# Mutating a nanobody against a bacterial ribonuclease P protein

The target is the protein component of bacterial ribonuclease P.

Target sequence: MNPLKGNKKIDFLFEKGVRFSSEFVRCVFLKQETDELFYVVSVPKKSFPRAVDRNKIKRRLREILRKNDGVFKKNGFGWYMIIYTHSSFVDFDLLDKDVCSLFKK

Starting nanobody (each chain is numbered sequentially): QVQLVESGGGSVQAGGSLRLSCAASGNTSSILLTGWFRQAPGKEREGVAALFSIYDIPYYADSVKGRFTVSLDNAKNTVYLQMNSLKPEDTALYYCAAEGPRHVPTQGPFSAFDYWGQGTQVTVSA

Folding the sequences together gives this model.
Amino acid sequence: MNPLKGNKKIDFLFEKGVRFSSEFVRCVFLKQETDELFYVVSVPKKSFPRAVDRNKIKRRLREILRKNDGVFKKNGFGWYMIIYTHSSFVDFDLLDKDVCSLFKK
Amino acid sequence: QVQLVESGGGSVQAGGSLRLSCAASGNTSSILLTGWFRQAPGKEREGVAALFSIYDIPYYADSVKGRFTVSLDNAKNTVYLQMNSLKPEDTALYYCAAEGPRHVPTQGPFSAFDYWGQGTQVTVSA
């Protein structure tokens, strides 16, 4: 899973992407004609003013994404944004399970 | 569990300006998208402006581009709509709205708003 880069891609992702929700995260996905996954993770400053706390959550989300790329490949190839929307830390195993539930119907 | 309260509506002559405010309260931590909608008499409600808060990314209806600006004050949990160069066609009841938690996938900046204010009237005279 490769980093998604470029501010114009982020604008387009929010305009055209499909939004998914789970208990602790929101996901925005835009299908692309590619066989790769591109991602960006985000943690709002409003909920976590300290950079150390945001970076801790970002590292956990990136690990979960690498670990579960099969779940994302099954949903589709393209651009993914994962946004942490919970106001406190969540146990790693609980967050992992929650992210893997994003695309269940 | 989110309350939205609009203010700043009123009467103005064409070419004038107004600024609408939308104060949010309650459990606002999960709000990704806020927006402004308007409804003129005999017309369907239409999206005017929307804001994806975490990247401050605005979207506008074509009819208001270049005249209206949406912005957010995170410290006050308040979204603003600055309306310049107002026209009689802008006369409407303006609603603030916010996207809530959802269980189904959604698409686009003007879709799937769950929380709504009561509306504030904007009247533009020729």

None of these nanobodies has been made or assayed, so every structure and binding effect is a prediction.

## Step 1: Ser29 to Arg and Leu33 to Pro

Both mutations fall in CDR1, where Ser29 grazes target Ser47 and Thr85, and Leu33 grazes target Arg19. Predicted affinity decreases sharply, so the starting design remains the parent, the best design so far on which each step builds.

The variant has no reliable pose. Proline may distort the backbone, or arginine may be unwelcome on a lysine-rich target.

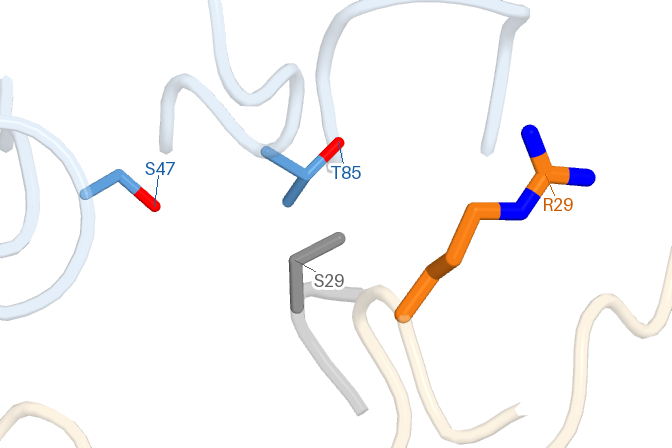
Ser29 to Arg, overlaid on the parent's pose near target Ser47 and Thr85, with the old side chain gray, the new one orange and target residues blue. Throughout, dashed lines are the polar contacts of just the one model drawn; a bond that most other predictions lack is treated as absent in the text.

## Step 2: Leu32 to Ile and Glu99 to Asp

In CDR1, Leu32 rests against target Ile83. In CDR3, Glu99 forms salt bridges with target Arg19 and Arg26. The variant outperforms the parent in silico and replaces it.

Ile32 touches both Ile83 and Arg26, while the shorter Asp99 bridges only to Arg26. Binder Tyr55 and Tyr59 gain hydrogen bonds to target Ser42 and Asp11, respectively, although binder Ile57 leaves target Phe14. A closer overall fit may outweigh the lost salt bridge.

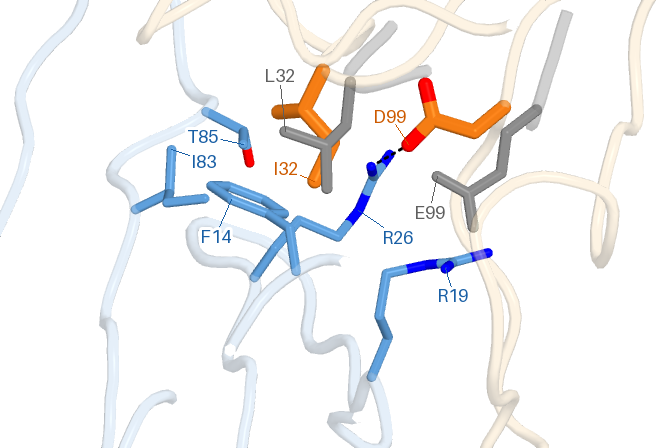
Leu32 to Ile and Glu99 to Asp, with target Arg19, Arg26 and Ile83.

## Step 3: Phe52 to Leu and Ser111 to Thr

Phe52 in CDR2 lies against Phe14 on a target helix, and the backbone of Ser111 in CDR3 hydrogen-bonds to target Arg19. This pair is expected to help and is carried forward.

Both contacts survive, and binder Ile54 now also reaches target Ser42 and Val43. The smaller leucine may let CDR2 settle closer, though threonine could contribute too.

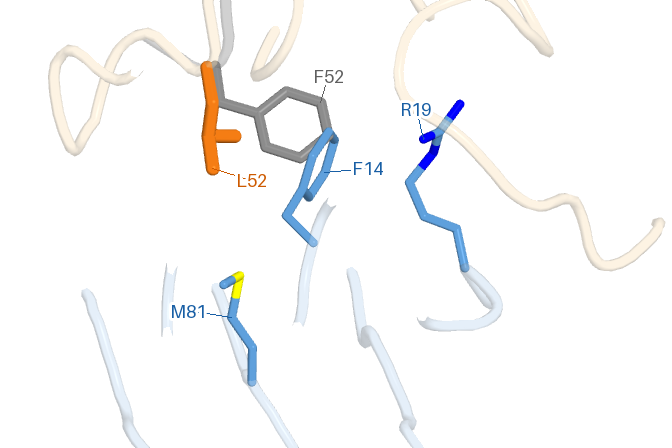
Phe52 to Leu, with target Phe14, Arg19 and Met81.

## Step 4: Ser29 to Pro and Thr106 to Met

Ser29 now sits against Ser87 in a target loop, while Thr106 in CDR3 makes a backbone-to-backbone hydrogen bond with target Arg19. Predicted affinity decreases, and the parent stays.

The new residues keep those contacts and binder Thr111 adds a hydrogen bond to Arg19, but binder Ser30 loses its backbone bond to target Arg26. The neighboring proline may be constraining CDR1.

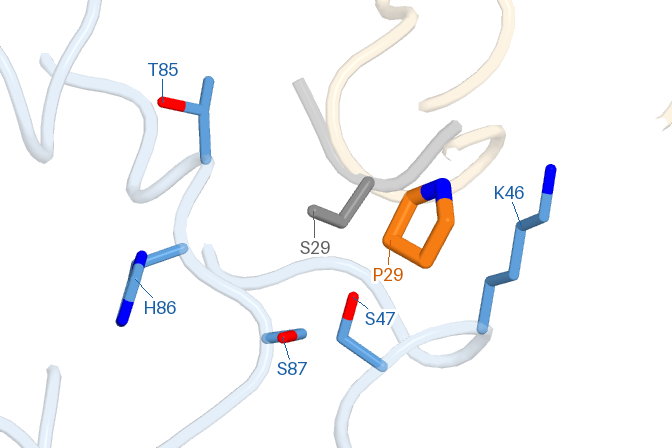
Ser29 to Pro, with target Lys46, Thr85 and Ser87.

## Step 5: Ile32 to Tyr and Gly108 to Asn

Ile32 nestles against Arg26 and Ile83 on the target's strands, and the backbone of Gly108 in CDR3 hydrogen-bonds to target Arg19. The variant is expected to be a much weaker binder and is dropped.

No dependable pose emerges. Both mutations add bulk at close contacts, so either could cause crowding.

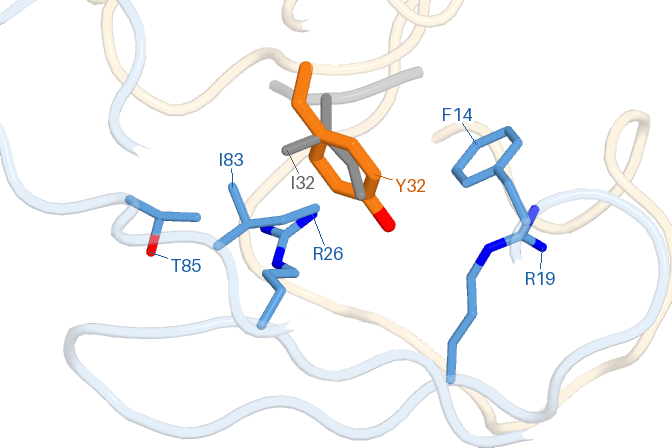
Ile32 to Tyr, with target Arg26 and Ile83.

## Step 6: Asp99 to Asn and Val104 to Ser

Asp99 holds the salt bridge to target Arg26, whereas Val104, also in CDR3, only brushes target Arg19. These mutations are expected to hurt and are not kept.

Ser104 remains marginal, and Asn99 hardly meets Arg26. Binder Ser30 also loses its bond to that arginine, while binder Thr111 gains one to Arg19. Asparagine has aspartate's shape without its charge, making the missing salt bridge the likeliest cause.

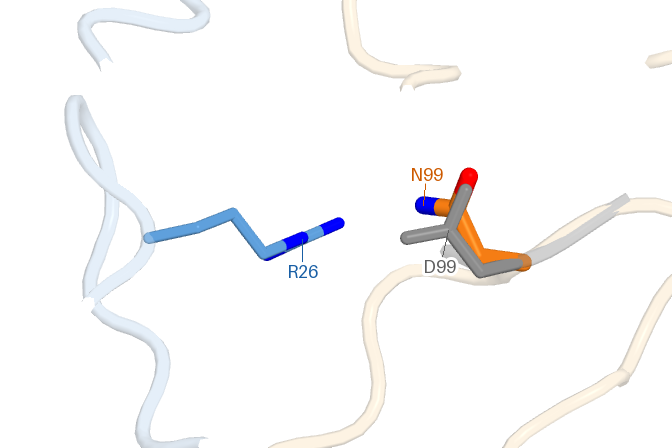
Asp99 to Asn, with target Arg26.

## Step 7: Ser29 to Leu and Tyr59 to Arg

Ser29 contacts target Ser87. Tyr59 in CDR2 lies along the target helix at Phe14 and Glu15, hydrogen-bonding to both the backbone and side chain of Asp11. The variant underperforms in silico, leaving the parent in place.

Leu29 adds contact with target Lys46. Arg59 keeps the packing and backbone bond, and forms salt bridges with Asp11 and Glu15. These gains do not explain the result, but exposed salt bridges often yield little, and a flexible arginine may replace a rigid ring poorly.

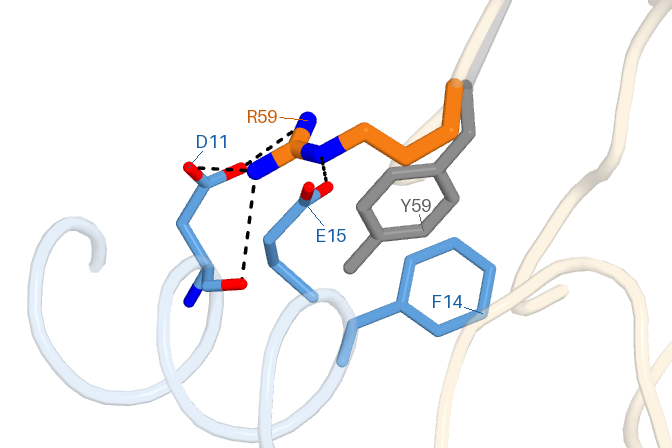
Tyr59 to Arg, with target Asp11, Phe14 and Glu15.

## Step 8: Leu52 to Pro and Asp99 to Gly

Leu52 leans on target Phe14, and Asp99 pairs with target Arg26. Predicted affinity falls steeply, so the parent is retained.

The variant cannot be placed with confidence. Glycine removes the salt bridge and proline may disrupt the start of CDR2, potentially loosening two anchors at once.

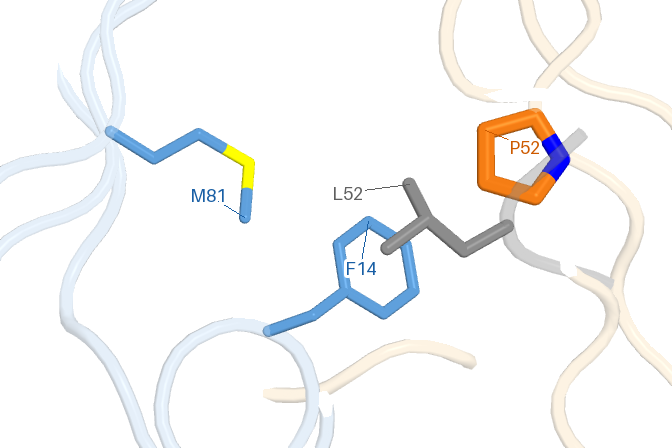
Leu52 to Pro, with target Phe14 and Met81.

## Step 9: Ser30 to Leu and Tyr59 to Leu

Ser30 in CDR1 bonds through its backbone to target Arg26, while Tyr59 bonds to target Asp11 and covers Phe14 and Glu15. The pair is expected to hurt badly and is discarded.

Leu30 preserves the backbone bond. Leu59 keeps the packing but loses both bonds to Asp11, and binder Ile54 slips off target Val43. Hydrophobic contact alone seems insufficient at position 59, although Leu30 may share the blame.

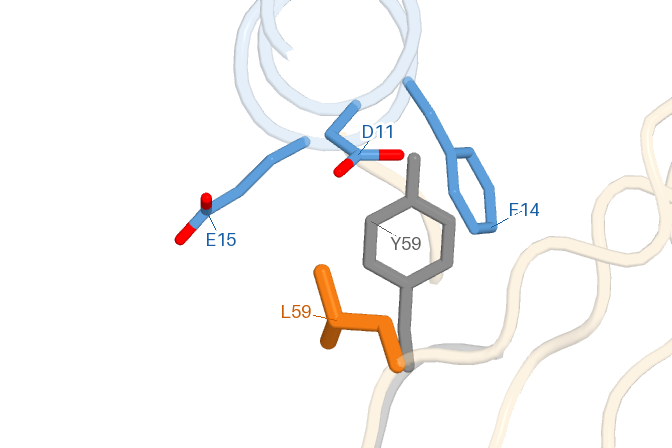
Tyr59 to Leu, with target Asp11, Phe14 and Glu15.

## Step 10: Gly100 to Val and Thr106 to Val

In CDR3, Gly100 skims target Ser21 and Arg26, and Thr106 pairs its backbone with that of target Arg19. Predicted affinity is essentially unchanged, and the parent stays.

Val100 makes little contact, while Val106 keeps the backbone bond and adds packing on Arg19. Binder Arg102 gains a backbone-to-backbone bond with Ser21, and binder Pro105 reaches target Val18. These gains may be small or offset by the loss of glycine's flexibility.

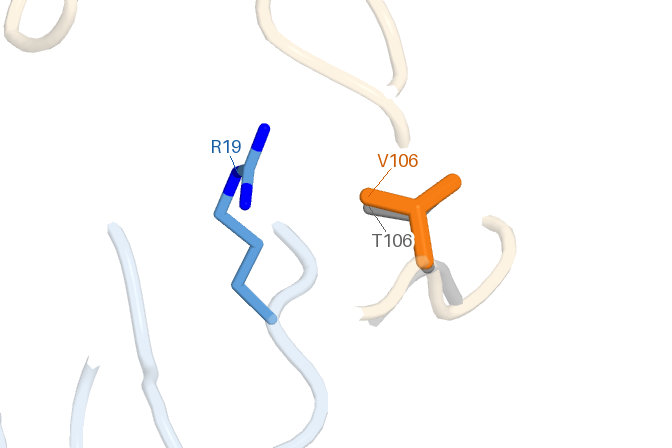
Thr106 to Val, with target Arg19.

## Step 11: Ile54 to Thr and Asp99 to Asn

Ile54 in CDR2 covers target Ser42, Val43, Pro44 and Ile83, and Asp99 pairs with target Arg26. The variant underperforms by a wide margin in silico and is set aside.

Its pose is uncertain. Asn99 also appears in the milder decline of step 6, suggesting that a smaller, polar residue on this mostly nonpolar patch adds to the damage.

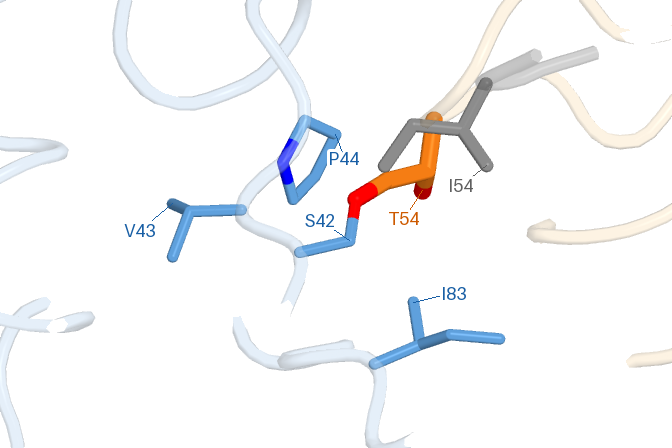
Ile54 to Thr, with target Ser42, Val43, Pro44 and Ile83.

## Step 12: Asp56 to Asn and Thr106 to Val

Asp56 in CDR2 has no consistent contact with the target, and Thr106 makes its backbone bond with target Arg19. The variant is expected to be a stronger binder and becomes the parent.

Asn56 has no persistent partner either. Val106 again keeps the bond and packs on Arg19, whose nonpolar stem plausibly suits a methyl better than a hydroxyl. Given step 10, either Val100 masks a benefit of Val106 or Asn56 helps indirectly; the contacts cannot say which.

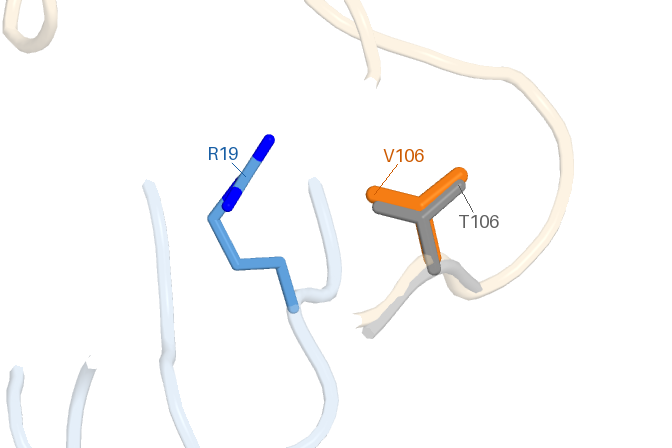
Thr106 to Val, with target Arg19.

## Step 13: Gly108 to Tyr and Thr111 to Ile

Gly108 and Thr111 both hydrogen-bond to target Arg19 through their backbones. Predicted affinity decreases greatly, and neither mutation is kept.

As in step 5, replacing Gly108 coincides with the loss of a credible pose. The loop may need glycine's small size or unusual backbone angles, though Ile111 could also interfere.

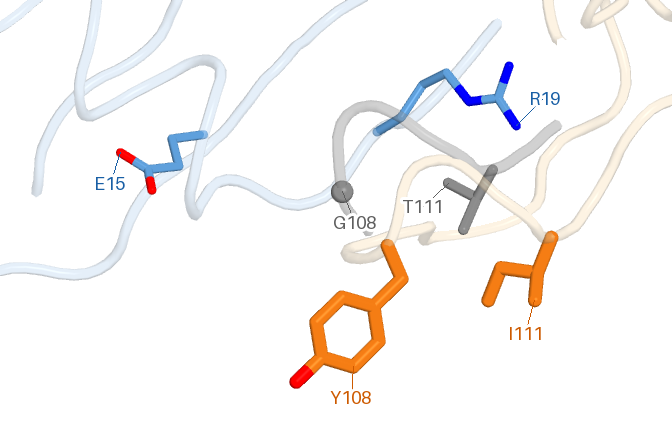
Gly108 to Tyr and Thr111 to Ile, with target Glu15 and Arg19.

## Step 14: Ile54 to Leu and Arg102 to His

Ile54 spans target Ser42, Val43, Pro44 and Ile83, while the backbone of Arg102 in CDR3 bonds to target Ser21. The variant is expected to be a weaker binder, so the parent stands.

His102 keeps that bond and adds a backbone-to-backbone one. Leu54 holds Pro44 and Ile83 but loses Ser42 and Val43. Leucine is similarly hydrophobic, so isoleucine's branching near the backbone probably fits this patch better.

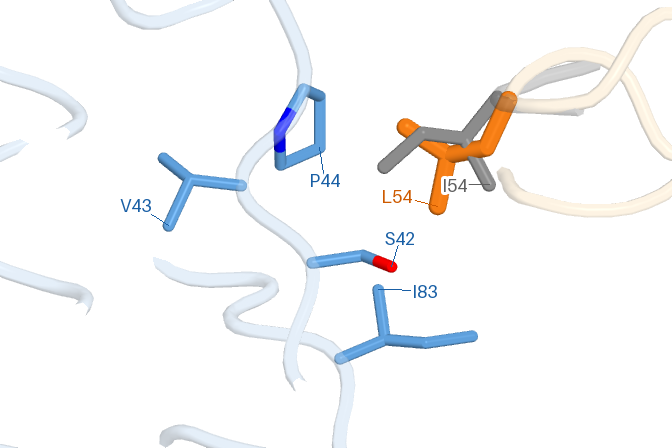
Ile54 to Leu, with target Ser42, Val43, Pro44 and Ile83.

## Step 15: Ser30 to Arg and Leu52 to Ile

Ser30 makes its backbone bond to target Arg26, and Leu52 touches target Phe14. The variant falls far behind the parent in silico and is dropped.

Both contacts persist, and Arg30 adds bonds to the backbone of target Ser22 and Glu23. However, binder Ser29, Leu33 and Ile54 lose contact with target Ser87, Phe14 and Ser42, respectively. Either mutation may nudge the loops out of position.

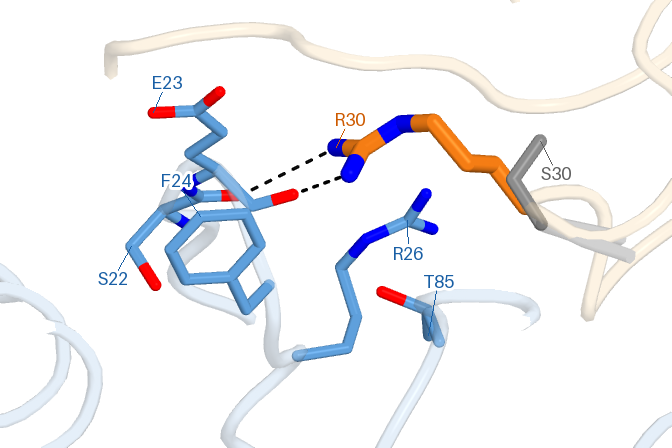
Ser30 to Arg, with target Ser22, Glu23 and Arg26.

## Step 16: Arg102 to Glu and Gly108 to Asp

The backbones of Arg102 and Gly108 bond to target Ser21 and Arg19, respectively. These mutations are expected to hurt severely, and the parent is unchanged.

Glu102 keeps its bond, but Asp108 loses its own and only grazes target Glu15, Gly17 and Arg19. Binder Ile54 also leaves target Val43. Any side chain at 108 may be hard to accommodate, and an acidic one could also be repelled by Glu15.

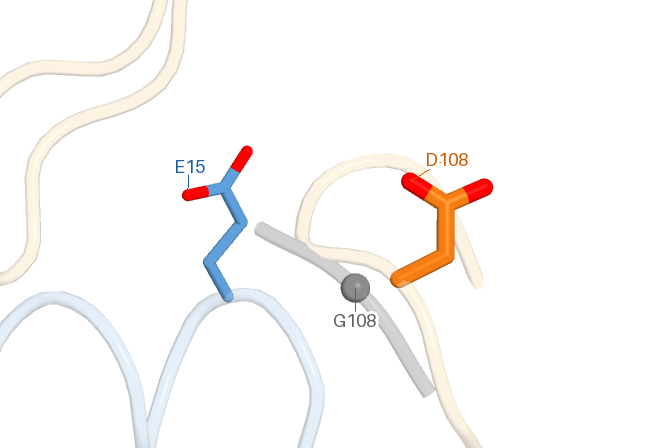
Gly108 to Asp, with target Glu15.

## Step 17: Ser30 to Gly and Ile32 to Gln

Both residues meet target Arg26, Ser30 through its backbone and Ile32 by packing, which extends to target Ile83. Predicted affinity drops substantially, so the variant is discarded.

Gly30 loses the bond, and Gln32 shifts from Arg26 to target Thr85 while keeping Ile83. Binder Gly100 picks up a backbone bond to Arg26, but binder Pro109 leaves target Phe14. A floppier loop and a polar group at a nonpolar contact could both be costly.

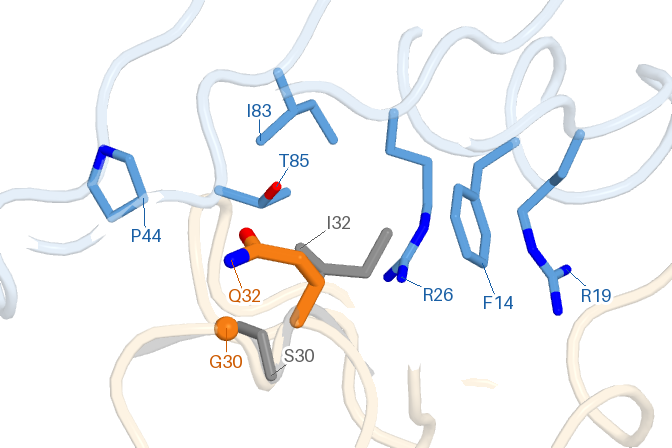
Ser30 to Gly and Ile32 to Gln, with target Arg26, Ile83 and Thr85.

## Step 18: Ile54 to Leu and Pro109 to Tyr

Ile54 covers target Ser42 through Pro44 and Ile83, while Pro109 in CDR3 rests on target Phe14 and Glu15. The variant is expected to be a far weaker binder and is not adopted.

Leu54 again loses Ser42 and Val43. Tyr109 keeps proline's contacts and bonds to target Asp11, but binder Tyr59 loses its bonds to Asp11 and its packing on Phe14. The new ring appears to displace the existing one, which may explain a larger decline than in step 14.

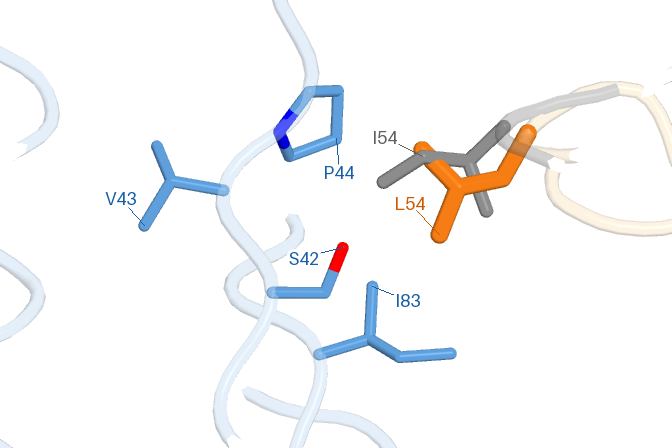
Ile54 to Leu, with target Ser42, Val43, Pro44 and Ile83.

## The resulting design

The best design overall comes from step 12 and carries Leu32 to Ile, Phe52 to Leu, Asp56 to Asn, Glu99 to Asp, Thr106 to Val and Ser111 to Thr. It far outperforms the starting nanobody in silico, with a confidently predicted interface.

Final sequence: QVQLVESGGGSVQAGGSLRLSCAASGNTSSIILTGWFRQAPGKEREGVAALLSIYNIPYYADSVKGRFTVSLDNAKNTVYLQMNSLKPEDTALYYCAADGPRHVPVQGPFTAFDYWGQGTQVTVSA

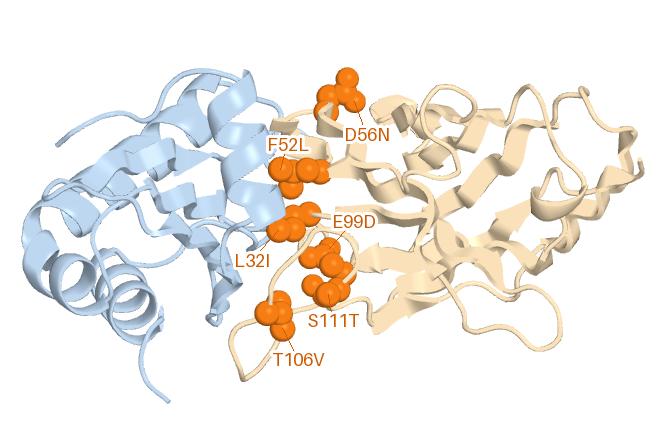
The whole final complex, with the target pale blue, the binder pale orange and side chains that differ from the start as orange spheres.

## What this target wants from a binder

Because the mutations come in pairs, individual preferences are inferences. On the target helix, the predictions favor compact nonpolar residues around Phe14, supplied by binder Leu33, Leu52 and Pro109. They also favor tyrosine at binder position 59, where it both packs and hydrogen-bonds to target Asp11.

On the target's strands and adjoining loop, the predictions favor isoleucine at binder positions 32 and 54, both touching target Ile83. Binder Tyr55 adds packing on target Ile10 and Met81 and a bond to Ser42. Target Arg26 appears best served by binder Asp99 and the backbone of a serine at 30. Target Arg19 is held mainly by the CDR3 backbone at Val106, Gly108 and Thr111, with valine adding nonpolar contact.

The predictions argue against any side chain at binder position 108, loss of the charge at 99, polar replacements at 32 or 54, large residues at 30, 32 or 109, and new prolines in CDR1 or CDR2. They favor modest changes in shape that preserve existing contacts, since extra salt bridges or hydrogen bonds alone do not reliably raise predicted affinity.